Editing a helical minibinder against a DUF3168 protein

The target was a DUF3168 domain-containing protein from Oxalobacteraceae, possibly one domain of a longer chain. Its binding site was a face of beta strands and the loops beside them, mixing nonpolar patches with polar and acidic side chains.

Target sequence: MSDVKVIRYLLANNAPLTAVVAASKIMAGLVPEGTELPAIAINHISGWWYGEISEQSKTCRARVQITVMASSYPEQKQIMRLVRAAVPRTRGSIAGVTVDSILREPDGPDFRDDELGIFMQTQDFFVTFSE

Starting binder, 88 residues: MDEKELEAYVEKYREKQNKFLKEHPDIDKNEKAMVRMALHTVEYYLQKIKDDEDKSPEEVEEKIEQAEEYFENMMEQAEEQVEERKKQ

This is the structural model for those sequences.
Amino acid sequence: MSDVKVIRYLLANNAPLTAVVAASKIMAGLVPEGTELPAIAINHISGWWYGEISEQSKTCRARVQITVMASSYPEQKQIMRLVRAAVPRTRGSIAGVTVDSILREPDGPDFRDDELGIFMQTQDFFVTFSE
Amino acid sequence: MDEKELEAYVEKYREKQNKFLKEHPDIDKNEKAMVRMALHTVEYYLQKIKDDEDKSPEEVEEKIEQAEEYFENMMEQAEEQVEERKKQ
């Protein structure tokens, strides 16, 4: 879960974002029962390993989905803007993981659950890292 | 992948989601919303695969597997959270 750990670290340590979404509400997996919105979920989508023929060098490229969940459309959009600002193009040691790159994918779809009154949007990132 | 294949995949995932929601009528609203979003997101991923004209059959199959992995992971996570709650 190095990909999720890297993303959660960046979000949870961004002061502008955590002023609006408490760090305790930025979590891996689905947002659990009893969590008051707004909240952010982080999920691994897919990944593959490639490396040198040496068999000991491993690089992973993983697709990670961030889901913003909010009680209104304007709130959801505000938080997504903060999420995008919190995850810049970057590399280096992040949360103890050697990160080669983080790249933002095109915006994900909006989803509004009218029955439940929940406004969501996803944003995918590719995290390339070494283990 | 053509429109008929896309519809078949979406129907398969819709049936899985409907069965899950029927089996867990007391699911929390946050979890329910994310389960519903998962189907929408898979449909989005599959539509992108269908629209991609520059693809090998191998690349198409790989991307379809990734979409299925996403859906299964989301459903598995939801089930784990619901079942954990029942133990308490």
């Amino acid at each position: 879960m190095s990909d999720v750990k890297v993303i959660r670290y960046l979000l949870a340590n961004n002061a502008p974002l955590t002023a609006v979404v408490a760090a305790s509400k930025i979590m891996a997996g689905l947002v659990p029962e009893g969590t008051e919105l707004p909240a952010i979920a982080i999920n691994h989508i897919s990944g593959w390993w490639y490396g040198e023929i040496s068999e000991q060098s491993k690089t992973c490229r993983a697709r990670v989905q961030i889901t913003v969940m909010a009680s209104s459309y304007p709130e959801q959009k505000q938080i997504m803007r903060l999420v995008r600002a919190a995850v810049p193009r970057t590399r280096g040691s992040i949360a103890g993981v050697t990160v080669d790159s983080i790249l933002r994918e095109p915006d994900g779809p909006d989803f509004r659950d009218d029955e439940l009154g929940i406004f969501m949007q996803t944003q995918d990132f590719f995290v390339t890292f070494s283990e | 992948m053509d429109e008929k294949e896309l519809e078949a995949y979406v129907e398969k995932y819709r049936e899985k989601q409907n069965k899950f929601l029927k089996e867990h009528p007391d699911i929390d609203k946050n979890e329910k919303a994310m389960v519903r979003m998962a189907l929408h997101t898979v449909e989005y991923y599959l539509q992108k695969i269908k629209d991609d004209e520059d693809k090998s059959p191998e690349e198409v199959e790989e991307k379809i597997e990734q979409a299925e992995e996403y859906f299964e992971n989301m459903m598995e996570q939801a089930e784990e959270q619901v079942e954990e709650r029942k133990k308490q």

All structures and outcomes here were computed, and none was measured in an experiment.

The binder's second helix initially lay across target Val31, Phe111 and Met120, while its third helix met target Leu30, Ile45 and Gln65. Each mutant was compared with the parent sequence, meaning the best design up to that point. All edits were in the binder.

The first mutant combined p.Lys32Glu, p.Met34Trp and p.Gln77Met, and predicted affinity was lower. Binder Met34 had nestled among target Leu30, Val31, Ala41, Thr67 and Met69, whereas tryptophan reached only Leu30 and Asn43. The new Glu32 sat near the similarly charged target Glu115, and Met77 exchanged target Gly29 for Asn43. Repulsion and poorer packing may both have contributed.

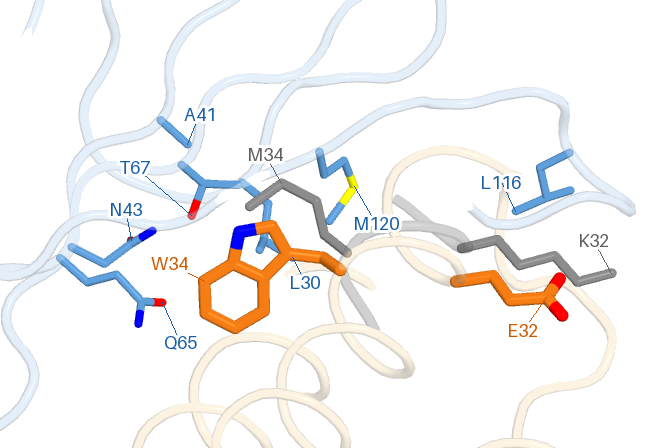
Edits p.Met34Trp and p.Lys32Glu near target Leu30, Asn43 and Leu116, with old side chains gray, new ones orange and target residues blue. These views use one predicted model apiece and draw its polar contacts as dashes; a bond that most other predictions lack is treated as absent in the text.

With p.Lys29Met, p.Tyr44Ile and p.Tyr70Trp, the modelled interface deteriorated sharply. The original side chains had rested on target Leu116, Pro109 and Ile45, respectively, and Tyr70 had also hydrogen-bonded to target Gln65. The mutant could not be placed reliably on the target, so the responsible edit remained unknown.

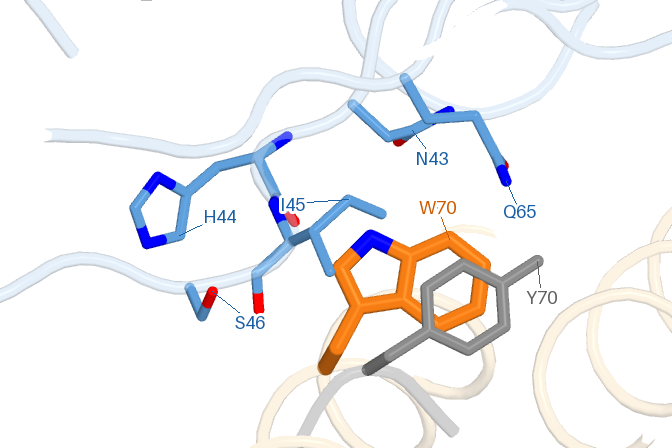
Edit p.Tyr70Trp, overlaid on the parent's pose, near target Ile45 and Gln65.

The combination of p.Met37Trp, p.Gln77Ala and p.Arg85His was far inferior by the score. Trp37 kept methionine's contacts with target Thr67, Phe111, Met120 and Thr122 and added Gln65, but binder Met34 slipped off target Val31 and Thr67, possibly displaced by the bulky ring. Ala77 no longer reached target Gly29, and His85 lost arginine's salt bridge to target Glu33.

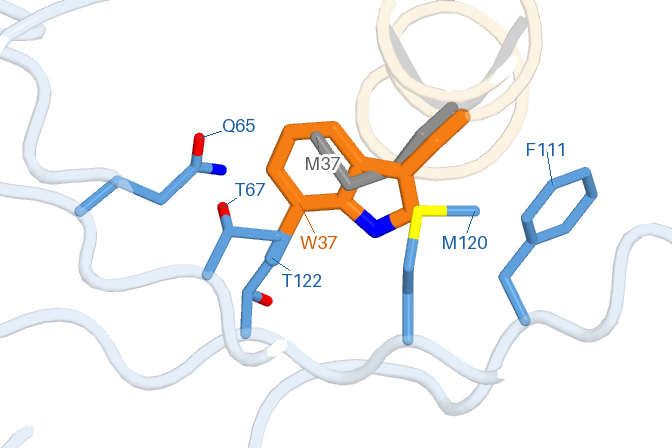
Edit p.Met37Trp among target Gln65, Thr67, Phe111, Met120 and Thr122.

A single edit, p.Met37Asn, left predicted binding essentially unchanged. The shorter, polar side chain still touched target Phe111 and Met120 but fell short of Thr67 and Thr122. Those outer contacts apparently mattered little in this design.

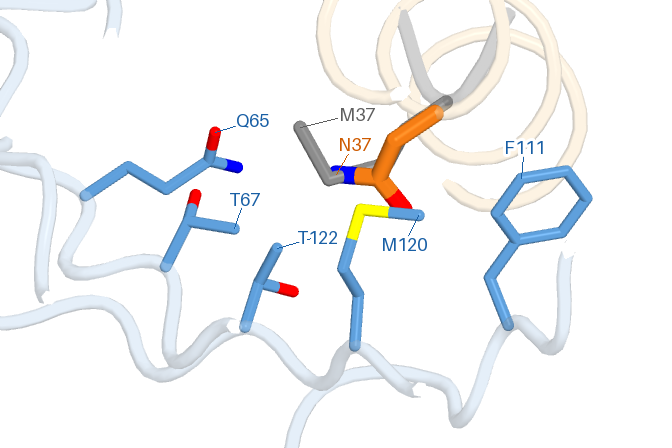
Edit p.Met37Asn beside target Thr67, Phe111, Met120 and Thr122.

Near the start of the second helix, p.Asn30Tyr made predicted affinity much higher. Asparagine had touched target Val31 and hydrogen-bonded to the backbone of Thr35. Tyrosine gave up that bond but packed against target Val31, Pro32, Glu33, Leu37, Met69 and Ile118, and the backbone of binder Lys29 gained a hydrogen bond to target Glu33. The ring probably filled a largely nonpolar recess between loop and strands that asparagine was too small to occupy. This mutant became the parent sequence.

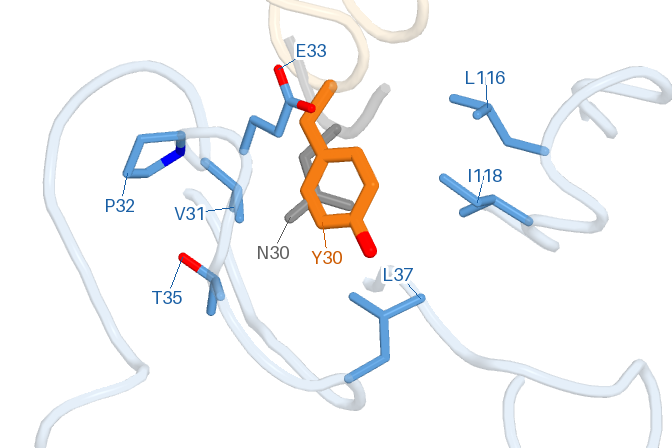
Edit p.Asn30Tyr among target Val31, Pro32, Glu33, Leu37 and Ile118.

When p.Met37Asn was applied to this new parent, predicted binding was reduced. Contacts with target Thr67 and Thr122 again disappeared, and so did the new bond from binder Lys29 to target Glu33. The cost of shortening this side chain seemed to depend on its surroundings.

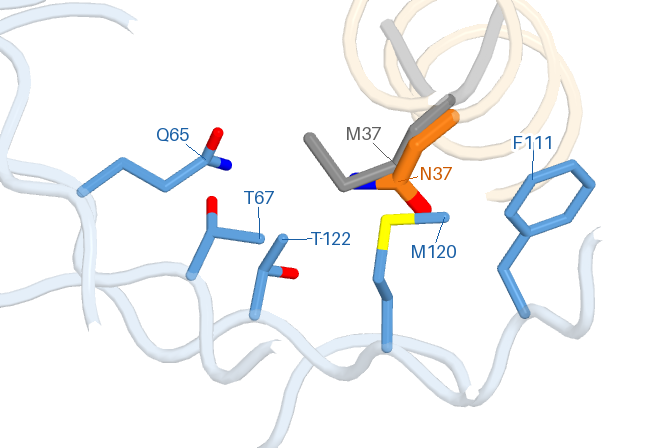
Edit p.Met37Asn with target Thr67, Phe111, Met120 and Thr122.

In the third helix, p.Met74Asn gave much lower predicted affinity. Methionine had packed against target Asn43 and Ile45, whereas asparagine only grazed Ile45 and Gln65. A short amide was probably a poor replacement for a flexible, nonpolar chain covering this strand.

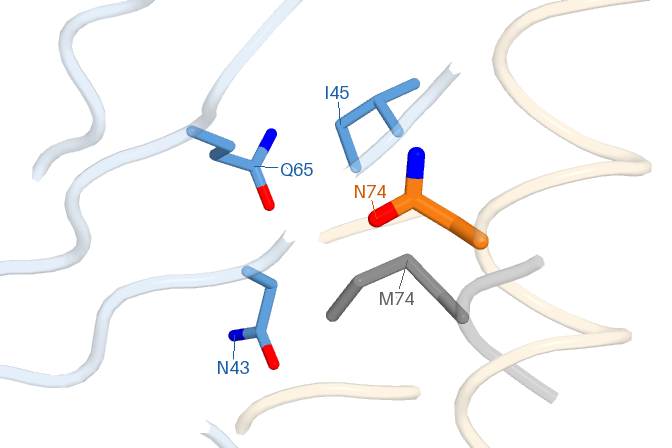
Edit p.Met74Asn facing target Asn43, Ile45 and Gln65.

The mutant carrying p.Tyr70Arg alone was inferior by the score. Tyrosine had lain on target Ile45 and Gln65 and hydrogen-bonded to the latter. Arginine gave up those contacts for a salt bridge with target Asp124, while approaching the positive target Arg63. The ion pair apparently did not make up for the repulsion and lost packing.

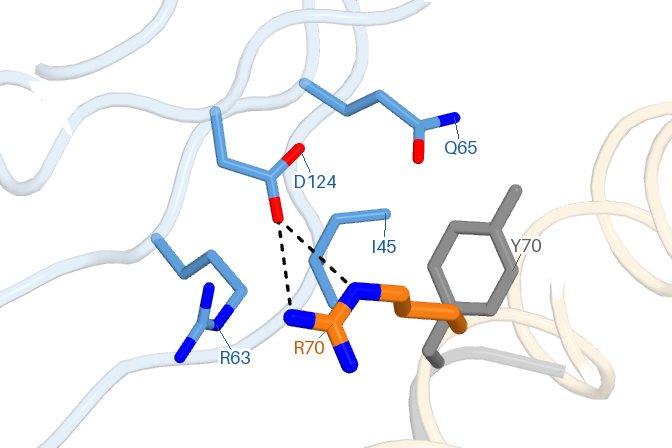
Edit p.Tyr70Arg near target Ile45, Arg63, Gln65 and Asp124.

Predicted binding was greatly reduced by p.Met74Gln. Although close to methionine in length, glutamine merely brushed target Leu30 and Asn43 and lost the packing on Ile45. Together with the asparagine result, this suggested that the position needed nonpolar character as well as reach.

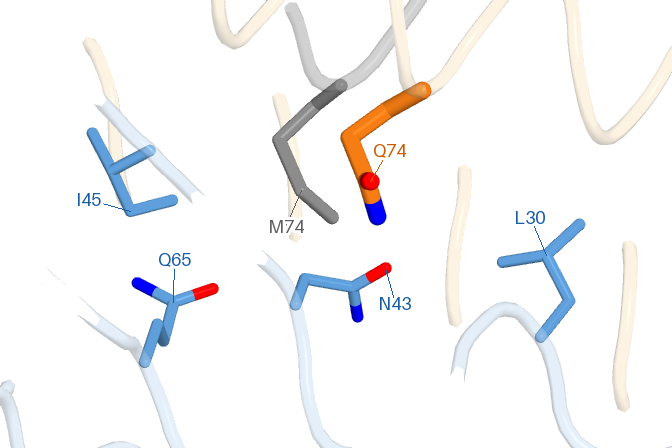
Edit p.Met74Gln near target Leu30, Asn43, Ile45 and Gln65.

The next mutant joined p.Met34Phe, p.Thr41Met and p.Tyr70Arg, and the modelled interface improved. Binder Thr41 had touched only target Pro109, while methionine extended to Gln65 and Thr122 as well. Phe34 had a narrower footprint than methionine, resting on target Leu30 and Asn43. Arg70 again paired with target Asp124 near Arg63, but this time preserved the Ile45 contact and the hydrogen bond to Gln65. Since arginine alone had been unfavorable, its companions probably supplied the gain or helped it fit, though neither was tested separately. All three edits passed into the parent sequence.

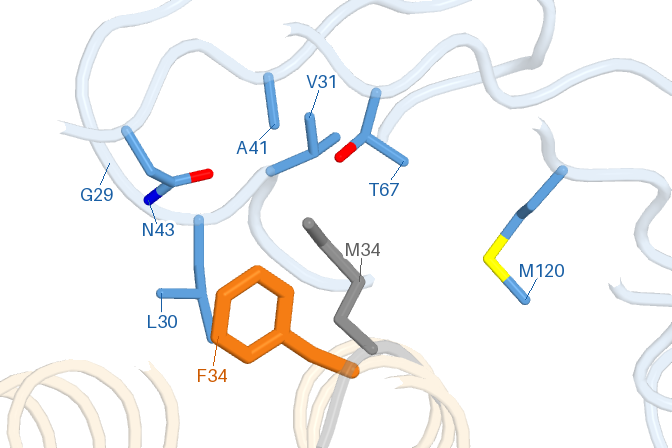
Edit p.Met34Phe near target Leu30, Val31, Ala41 and Asn43.

Predicted affinity stayed about level with p.Ala78Ile. Isoleucine packed against target Leu30, which alanine had hardly reached, but binder Arg70 lost target Ile45 and other contacts shifted. The additional nonpolar contact brought no net benefit, and the parent sequence was retained.

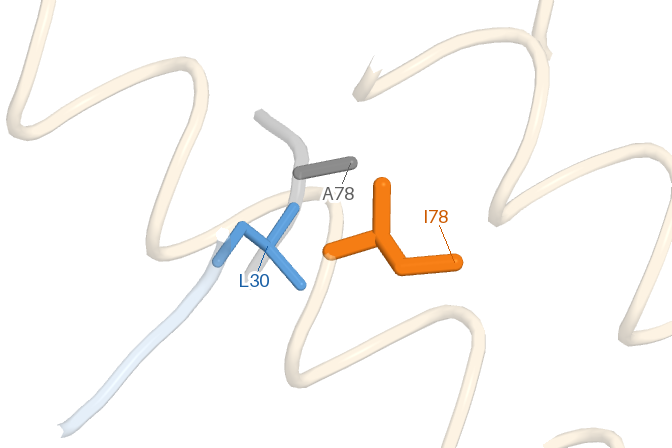
Edit p.Ala78Ile beside target Leu30.

In the loop before the second helix, p.Asp28Arg left predicted binding practically unchanged. It removed a negative charge next to target Glu33, yet arginine only leaned on that residue without forming a salt bridge. Water may have screened the charges at this edge of the site.

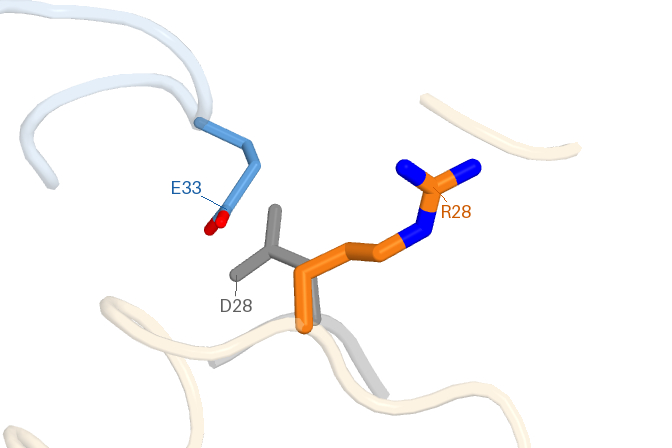
Edit p.Asp28Arg beside target Glu33.

The p.Asn73Gly mutant was superior by the score. Asparagine had packed on target Ile45, which glycine scarcely touched. Elsewhere, binder Glu69 gained a hydrogen bond to target Ser46, and binder Asp28 and Lys29 regained hydrogen bonds to target Glu33, although some other contacts were lost. Glycine usually destabilizes a helix, but here removing the side chain may have let the helix settle differently against the strand. This became the parent sequence.

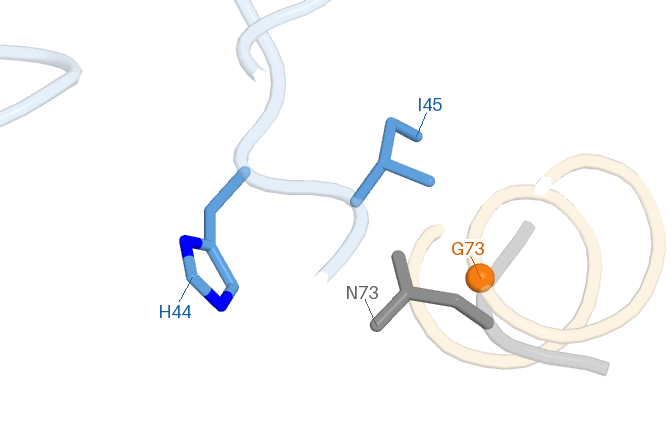
Edit p.Asn73Gly opposite target His44 and Ile45.

On this background, p.Met37Asn made no appreciable difference to predicted affinity. Asparagine once more held target Phe111 and Met120 while releasing Thr67 and Thr122, and binder Arg36 recovered a salt bridge to target Glu115. That bridge had also appeared when the same edit was unfavorable, so it could not explain the difference. Methionine stayed.

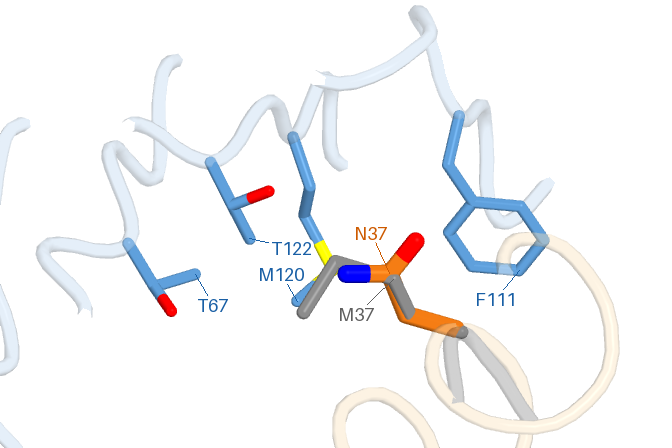
Edit p.Met37Asn facing target Thr67, Phe111, Met120 and Thr122.

Together, p.Ala33Leu, p.Gln77Val and p.Gln81His were about equal to the parent sequence by the score. Leu33 extended beyond alanine's contact with target Asp113 to Leu116, Ile118 and Met120. Meanwhile, Val77 and His81 lost the hydrogen bonds that the glutamines had made to the backbones of target His44 and Leu30, respectively. Added packing and lost bonds may have cancelled out.

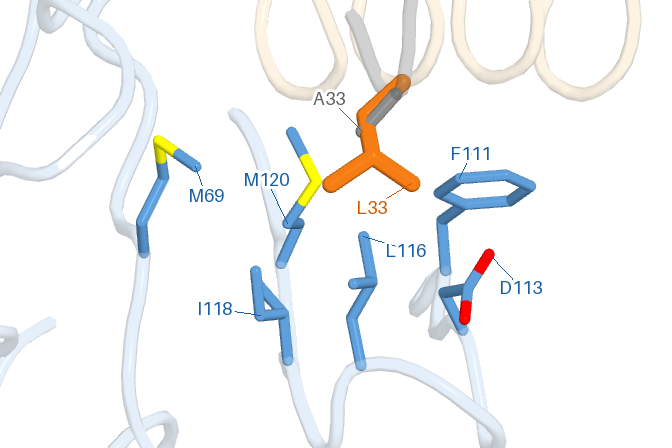
Edit p.Ala33Leu among target Asp113, Leu116, Ile118 and Met120.

With p.Ala33Val, p.Arg36Lys and p.Gly73Pro, predicted binding was reduced. Val33 added a contact with target Met120, and Lys36 preserved arginine's packing on target Phe111 and salt bridge to Asp113. Pro73 pressed on target Ile45, while binder Glu69 swapped its bond to target Ser46 for a salt bridge with Arg63. Proline disrupts a helix's backbone hydrogen bonding, making it a plausible but unproven cause.

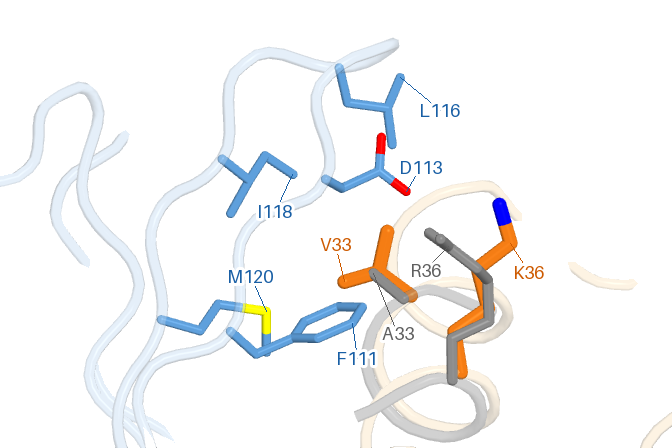
Edits p.Ala33Val and p.Arg36Lys near target Phe111, Asp113 and Met120.

The modelled interface deteriorated with p.Met41Trp, p.Arg70Asp and p.Gln81Trp. Asp70 turned the repulsion from target Arg63 into a salt bridge and hydrogen-bonded to target Ser46. However, Trp41 reached only the target Pro109 and Thr122 that methionine already covered, and Trp81 traded the backbone bond to target Leu30 for wider packing. Binder Asp28 and Lys29 also lost their hydrogen bonds to target Glu33, suggesting that the large rings may have shifted the binder.

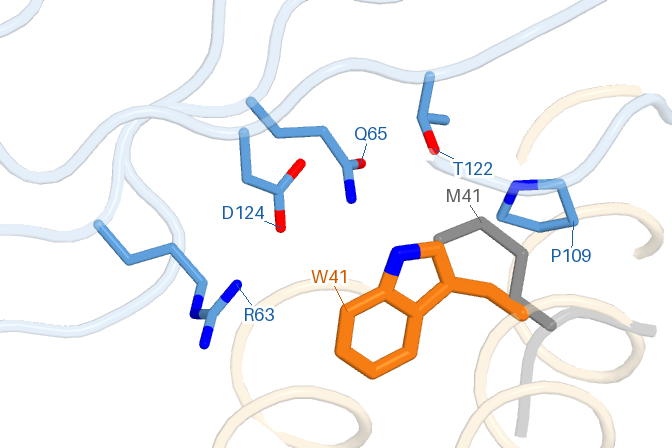
Edit p.Met41Trp near target Gln65, Pro109 and Thr122.

The best design overall was therefore the p.Asn73Gly mutant, which also carried p.Asn30Tyr, p.Met34Phe, p.Thr41Met and p.Tyr70Arg. Its predicted affinity was far higher than that of the starting binder, and its interface was modelled with confidence.

Final binder: MDEKELEAYVEKYREKQNKFLKEHPDIDKYEKAFVRMALHMVEYYLQKIKDDEDKSPEEVEEKIEQAEERFEGMMEQAEEQVEERKKQ

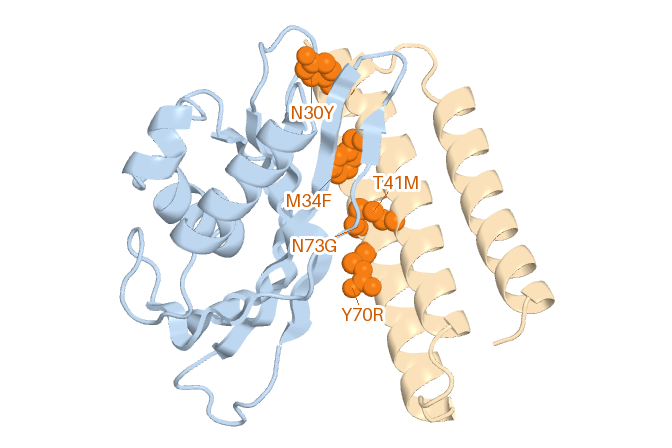
The final complex, with the target pale blue, the binder pale orange and side chains that differ from the start shown as orange spheres.

The predictions most clearly favored a tyrosine ring at binder position 30, set among target Val31, Pro32, Leu37, Met69 and Ile118, and a nonpolar methionine at 74, facing the strands around target Ile45 and Gln65. They also favored glycine over asparagine at 73. Methionine at 37, on target Phe111 and Met120, was the safer choice, although asparagine was sometimes tolerated. Phe34, Met41 and Arg70 were supported only as a set. Around these positions, the best model kept a positive side chain at 36 against target Asp113, and glutamines at 77 and 81 bonded to the target backbone.

The predictions argued against polar amides at binder position 74 and against arginine at 70 on its own. They cast doubt on proline at 73 and on tryptophan at 34, 37, 41, 70 or 81, though these appeared only in combined mutants. Extra bulk at 78 and charge reversal at 28 offered no predicted gain, so filling the nonpolar recess and keeping the strands covered looked more valuable than adding contacts around the rim.